Student: The target is the heterocyst frequency control protein PatD from Cyanophyceae, or possibly one domain of it: MTAPPYLEQVRVLQQALDEPIWEQALIEPTQLKQQIQTVKELYTQYQWLSQPDVVEENLAQRFRSIVVEIDKQLRLLEIDGLFLQNARQAATQTQRRDQIRDRLVLLNRYCEALLQL

The starting design is a 65-residue minibinder: MSPGEKEAIEIQRRKTRALMPEARELLADLKSRLAASSSKISKEELRESIFIVKDALAMLARELQ

Predicted complex (target, then binder):
């Protein structure tokens, strides 16, 4: 019996969220846009929300709940990028970078929760 | 869901509520810049940004009401 098909997809997304390149991307707007697009495309490519392959009903509800949060956080990550791109003061830029870091940590935690289902 | 995960989610919801007025201000600024732009490339980039912000605001308004 093979592992559920979403596990490898979640591992790939988690690895992309954890890459050291994010720190360089936070100071280079073109690179940040590219990294955000990369993780959104990984999420979209596998269509996680439409067909989760979970055996038990109690696991299916937890799976759907976590995936909904991942979707929301990725859409907010795009907004974070726009906020940083349009920030003119150094203090505001620092706050937006910290928000992006926090959201990447949160996304990583959701991926880990899916892997432990 | 672990207690730590529940706390992190609630903190993030509070931060998200605080983002709504800032996102609305950004949207208004992007629309103003779109109307003022004469560059086809800049207009397309602004339209993309406007779509992203509008989509996120619609999602957040539904979630936070």
């Amino acid at each position: 019996m093979t592992a559920p098909p979403y596990l490898e997809q979640v591992r790939v997304l988690q690895q992309a969220l954890d890459e050291p390149i994010w720190e360089q991307a936070l100071i280079e707007p073109t690179q940040l846009k590219q990294q955000i697009q990369t993780v959104k495309e990984l999420y979209t490519q596998y269509q996680w929300l439409s067909q989760p392959d979970v055996v038990e009903e109690n696991l299916a509800q937890r799976f759907r709940s976590i995936v909904v949060e991942i979707d929301k956080q990725l859409r907010l990550l795009e907004i974070d990028g726009l906020f940083l791109q349009n920030a003119r003061q150094a203090a505001t830029q620092t706050q937006r970078r910290d928000q992006i870091r926090d959201r990447l940590v949160l996304l990583n935690r959701y991926c880990e929760a899916l892997l432990q289902l | 869901m672990s207690p730590g995960e529940k706390e992190a989610i609630e903190i993030q919801r509070r931060k998200t509520r605080a983002l709504m007025p800032e996102a609305r201000e950004l949207l208004a600024d992007l629309k103003s810049r779109l109307a003022a732009s004469s560059s086809k490339i800049s207009k397309e980039e602004l339209r993309e940004s406007i779509f992203i912000v509008k989509d996120a605001l619609a999602m957040l308004a539904r979630e936070l009401q």

Where do they meet?

Tutor: Two binder helices cover a mostly helical site. The target offers a hydrophobic strip of L76, I79, L82 and F83, bordered by polar residues including K72, R75, N86 and R96. Every structure and outcome here is a model's prediction, with no laboratory measurement behind it.

Student: What does the first trial, L26R/L60F, do to the binder?

Tutor: It is computed to be strongly unfavorable. Binder L26 originally rests against target L82, F83 and N86, and binder L60 against target L76. The variant cannot be placed reliably. Charge or extra bulk may disrupt that hydrophobic packing.

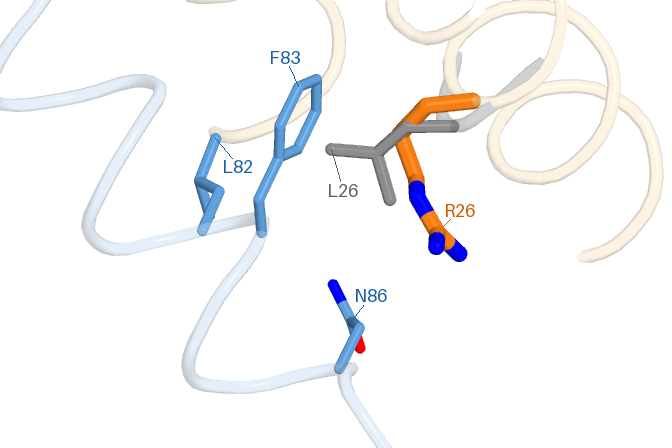
The binder's L26R beside target L82, F83 and N86, with the old side chain gray, the new one orange and target residues blue. Dashes in these pictures mark polar contacts in a single prediction; the text follows the consensus of the predictions, so the two can differ.

Student: What about L19R/L26N/A56Y?

Tutor: Predicted affinity falls sharply. Binder R19 loses the leucine's contact with target F83, while N26 keeps only F83. Binder Y56 spreads across target L76, I79 and F83, but the pose shifts and binder Q12 and L60 lose their packing. The tyrosine may need more room than the site offers.

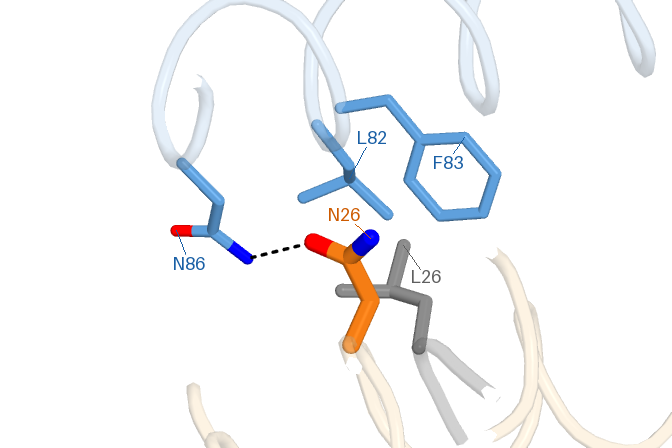
L26N with target L82, F83 and N86.

Student: And E48K/M59R?

Tutor: It comes out behind in the prediction. Binder M59 lies across target K72, R75 and L76, whereas arginine retains only R75, bringing positive charges together, which probably costs something. Binder position 48 loses a faint contact with target K33, which now pairs with binder E45.

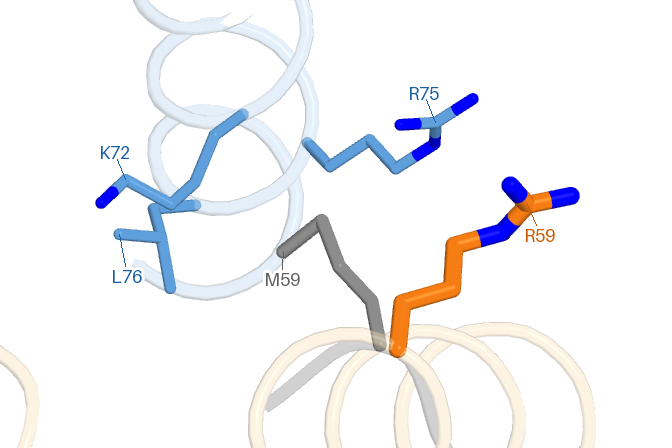
M59R with target K72, R75 and L76.

Student: How does E22S/S49N/F51A fare?

Tutor: It is predicted to be harmless, with no real gain. Binder S22 gives up the salt bridge to target R96 but still touches F83, suggesting the bridge is dispensable. Binder N49 stays against target L82, and position 51 has no consistent partner either way.

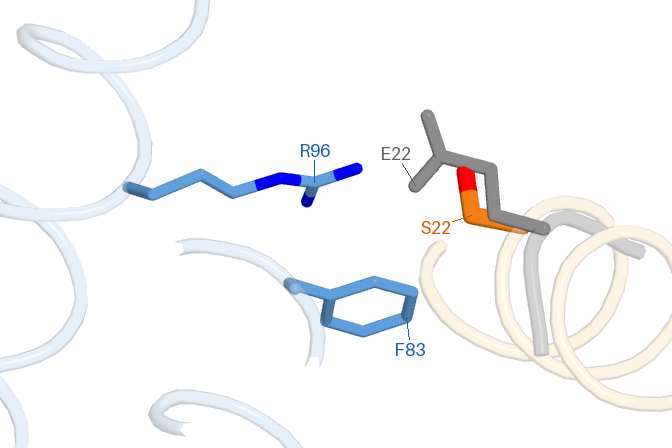
E22S with target F83 and R96.

Student: What happens with L19K/E22V/I52V?

Tutor: It underperforms badly in silico. Binder L19 and E22 originally cover target F83, and binder I52 meets target E78 and L82. With all three changed, the model finds no dependable arrangement, so the cause stays unresolved.

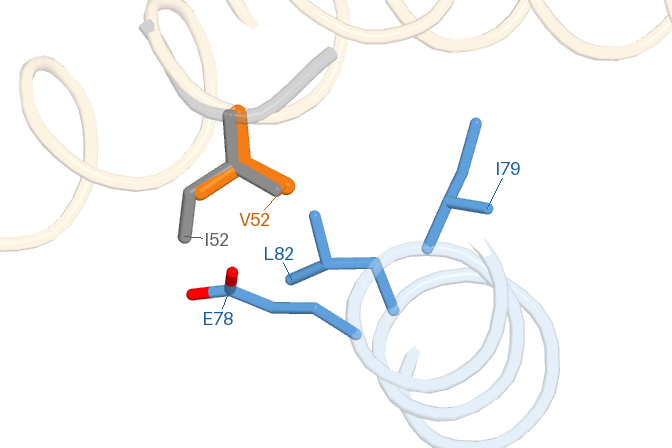
I52V with target E78, I79 and L82.

Student: And K15N/L26F?

Tutor: Predicted affinity falls. Binder N15 loses the lysine's salt bridge to target D102, while binder F26 keeps the leucine's neighbors, target L82, F83 and N86. Either the missing charge or the ring's fit could be responsible.

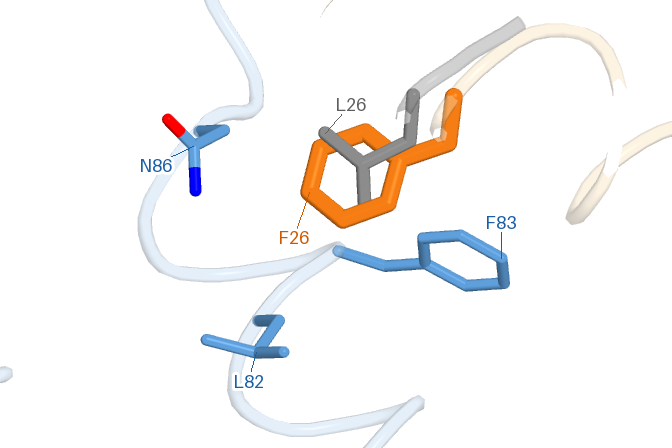
L26F with target L82, F83 and N86.

Student: What does R13Y/E22I do?

Tutor: It is computed to be unfavorable. Tyrosine removes binder R13's positive charge from beside target K72 but finds no partner. Binder I22 keeps target F83 and drops the R96 bridge. Since serine loses that bridge without apparent cost, these contacts leave the result unexplained.

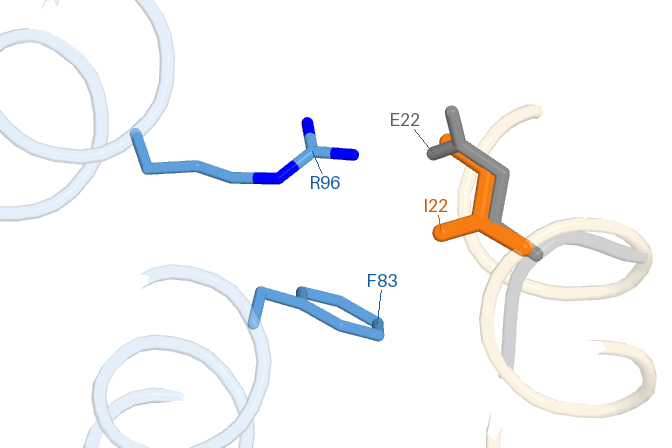
E22I with target F83 and R96.

Student: How about Q12L/E48D/M59F?

Tutor: That trial comes out behind in the prediction. Binder L12 touches target D102 as well as L106, and D48 no longer grazes target K33. Binder F59 keeps target K72 and R75 but misses L76, perhaps because a rigid ring cannot follow methionine's flexible path.

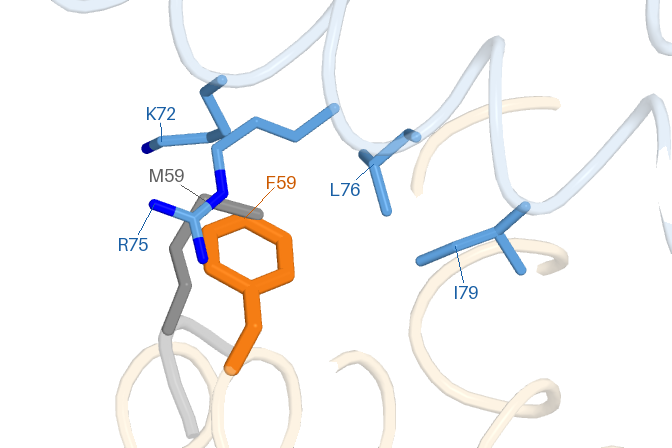
M59F with target K72, R75, L76 and I79.

Student: And R13K/E22Q/I52L?

Tutor: Predicted affinity holds about level. Binder K13 sits clear of target K72, and Q22 turns the salt bridge with target R96 into a hydrogen bond. Binder L52 keeps target E78 but loses L82. These conservative replacements may each matter little, or may cancel.

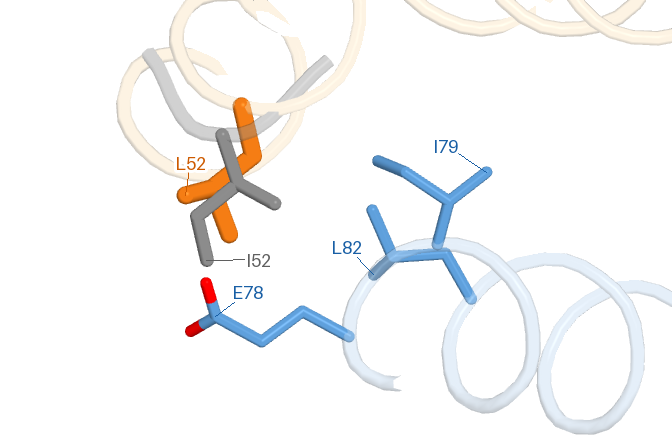
I52L with target E78, I79 and L82.

Student: What comes of R33L/M59Q?

Tutor: It is predicted to be very harmful, and the resulting pose is uncertain. Leucine cannot make binder R33's hydrogen bond to target N86, and glutamine is more polar than the methionine that covers target L76. Either could matter.

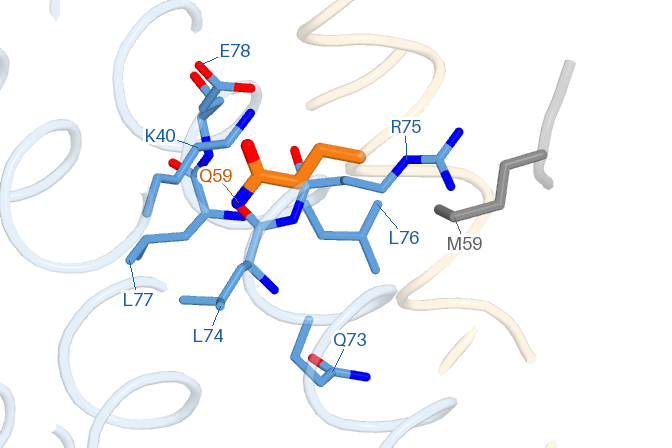
M59Q, laid onto the earlier design's pose, with target K40, Q73, L74, R75, L76, L77 and E78.

Student: And E22M/D55W?

Tutor: It underperforms in silico. Binder M22 keeps target F83 without the R96 bridge, and W55 merely leans on target R75, where aspartate makes a salt bridge. Binder L19 gains target L76. Leaving R75 without its acidic partner is a plausible cost.

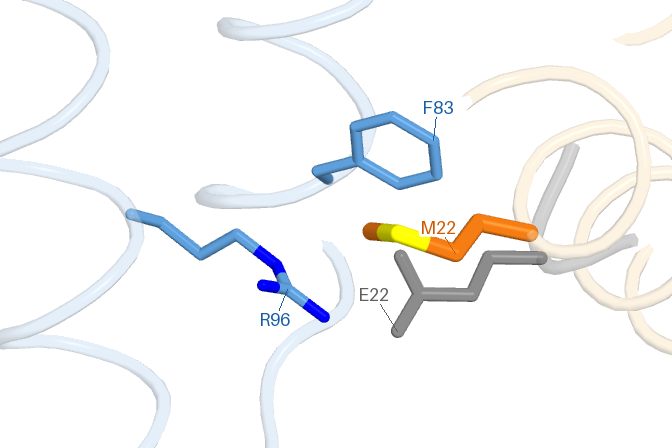
E22M with target F83 and R96.

Student: What about K15P/M59E?

Tutor: Predicted affinity drops steeply, and no trustworthy pose emerges. Proline removes binder K15's charge pairing with target D102 and may distort the first helix. Glutamate puts a charge where binder M59 meets the hydrophobic target L76.

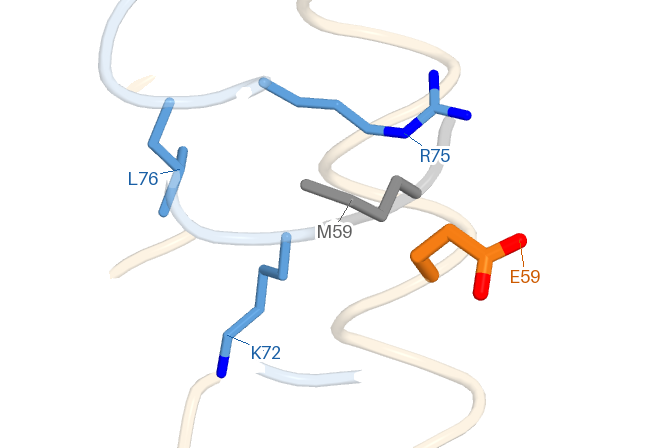
M59E with target K72, R75 and L76.

Student: How does Q12R/R33Q fare?

Tutor: It comes out ahead in the prediction and becomes the best design so far. Binder Q12 packs against target L106, whereas R12 only brushes L106 and Y110. Binder Q33 preserves the hydrogen bond to target N86, so that bond needs no charge, and binder L19 gains target L76. The contacts don't show which replacement helps.

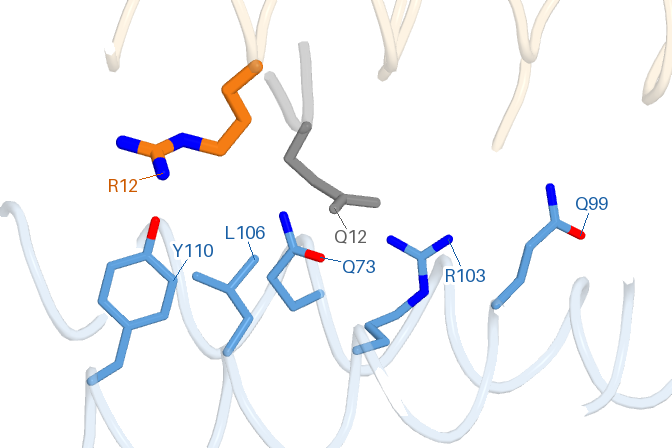
Q12R with target Q73, Q99, R103, L106 and Y110.

Student: With those carried forward, what does I41V/V53F do?

Tutor: It is computed to be highly unfavorable. Binder V41 loses a light touch on target Q85. Binder F53 presses against target I79, L82 and F83, where valine only skims the first two, and binder Q33 loses its bond to target N86. The ring may wedge the surfaces apart.

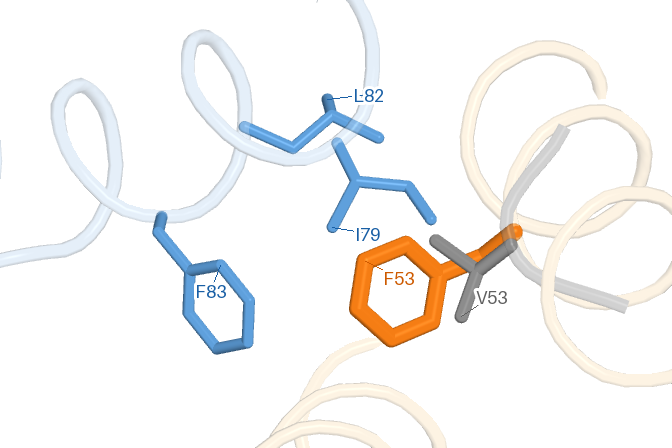
V53F with target I79, L82 and F83.

Student: And I41Y/S49A/E63L?

Tutor: It comes out far behind in the prediction. Binder Y41 grazes target Q85 and N86, and A49 stays on target L82. Binder L63 escapes glutamate's like-charge neighbor, target E69, but forfeits the salt bridge to target K72. That loss may contribute, despite new contacts from binder R12 to target L106 and binder K40 to the target's Q85 backbone.

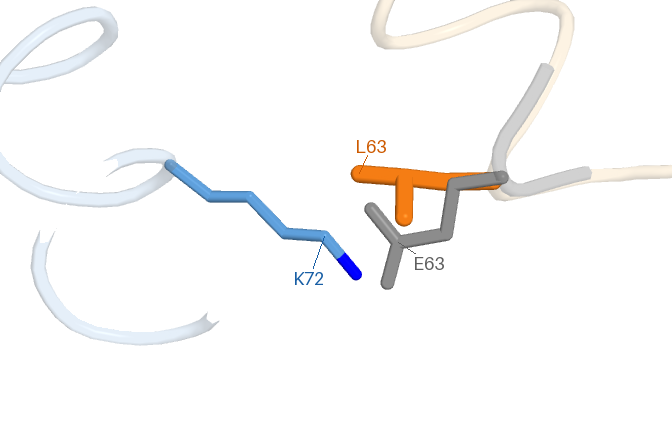
E63L with target K72.

Student: What happens with S49D/A56V?

Tutor: Predicted affinity rises, making this the best design so far. Binder D49 keeps target L82 and adds a salt bridge to target K33. Binder V56 reaches target R75 as well as I79. Binder R12 now pairs with target E69, though binder L19 and L60 leave target L76. Matching charges and modest extra bulk could both help.

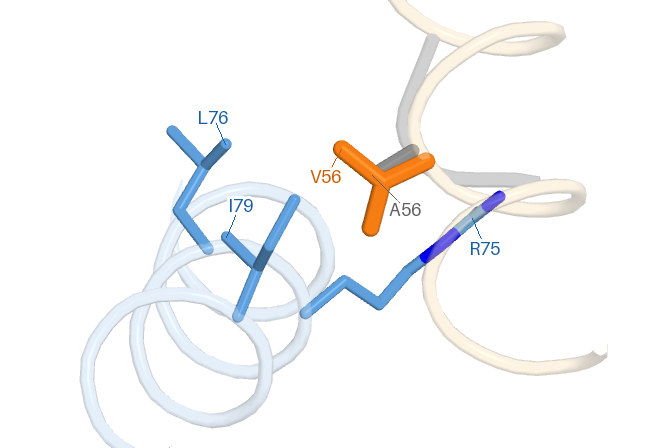
A56V with target R75, L76 and I79.

Student: On that design, what about R12K/L19Q/L26S?

Tutor: It underperforms in silico by a wide margin. Binder K12 keeps the bridge to target E69, and Q19 moves from target F83 to L76. Binder S26 retains only target F83, while binder I52 loses target L82 and M59 loses target L76. Shrinking the leucine at 26 plausibly loosens the hydrophobic center.

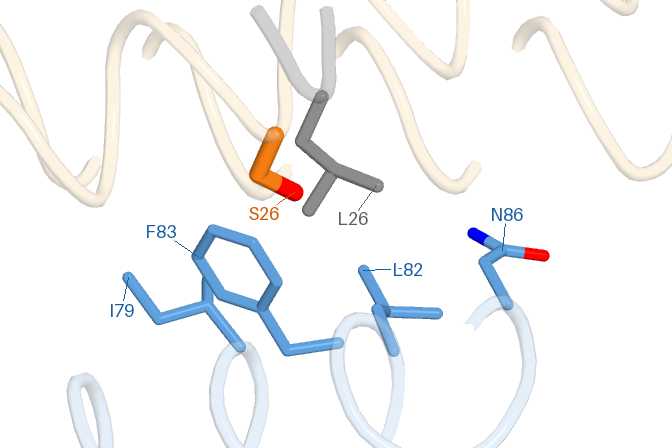
L26S with target I79, L82, F83 and N86.

Student: And P3G/E7L?

Tutor: It is computed to be about neutral, so neither replacement is kept. Both positions lie early in the binder's first helix, with no lasting target contact before or after.

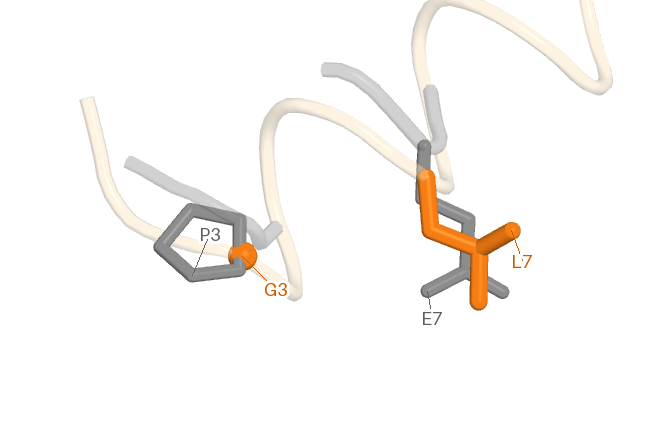
P3G and E7L, with no target residue near enough to draw.

Student: What does L19T/P21K/E22S do?

Tutor: It outperforms the best design so far in silico and takes its place. Binder T19 trades leucine's packing on target F83 for light contact with L76, I79 and F83. Binder S22 keeps target F83 and drops the R96 bridge, and position 21 stays off the target. The contacts don't explain the gain, though removing a proline may steady the binder's helix.

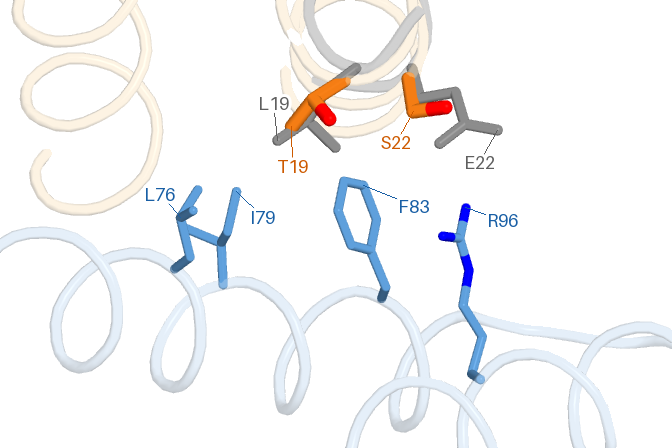
E22S and L19T with target L76, I79, F83 and R96.

Student: Which design is best overall?

Tutor: That one, carrying Q12R/L19T/P21K/E22S/R33Q/S49D/A56V. It comes out far ahead of the start in the prediction, with a confidently modelled interface. Its sequence is: MSPGEKEAIEIRRRKTRATMKSARELLADLKSQLAASSSKISKEELREDIFIVKDVLAMLARELQ

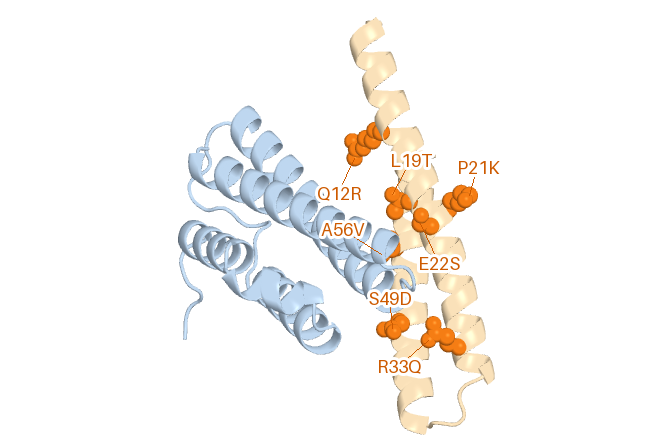
The whole final complex, with the target pale blue, the binder pale orange and side chains that differ from the start as orange spheres.

Student: So what does this target want from a binder?

Tutor: The predictions favor moderately sized hydrophobic side chains over its hydrophobic strip: binder L26 on target L82 and F83, I52 on L82, V56 on I79, and flexible M59 reaching L76. Small polar residues are accommodated at binder 19 and 22, beside target F83.

Around that center, they favor complementary partners: binder D29 for target R88, D49 for K33, D55 for R75, E63 for K72, R12 for E69, and Q33 hydrogen bonding to N86.

They disfavor designs that replace binder L26 or M59, put aromatic rings at 53 or 56, or remove the acids at 55 or 63. Since replacements always come in groups, each of these preferences remains an inference.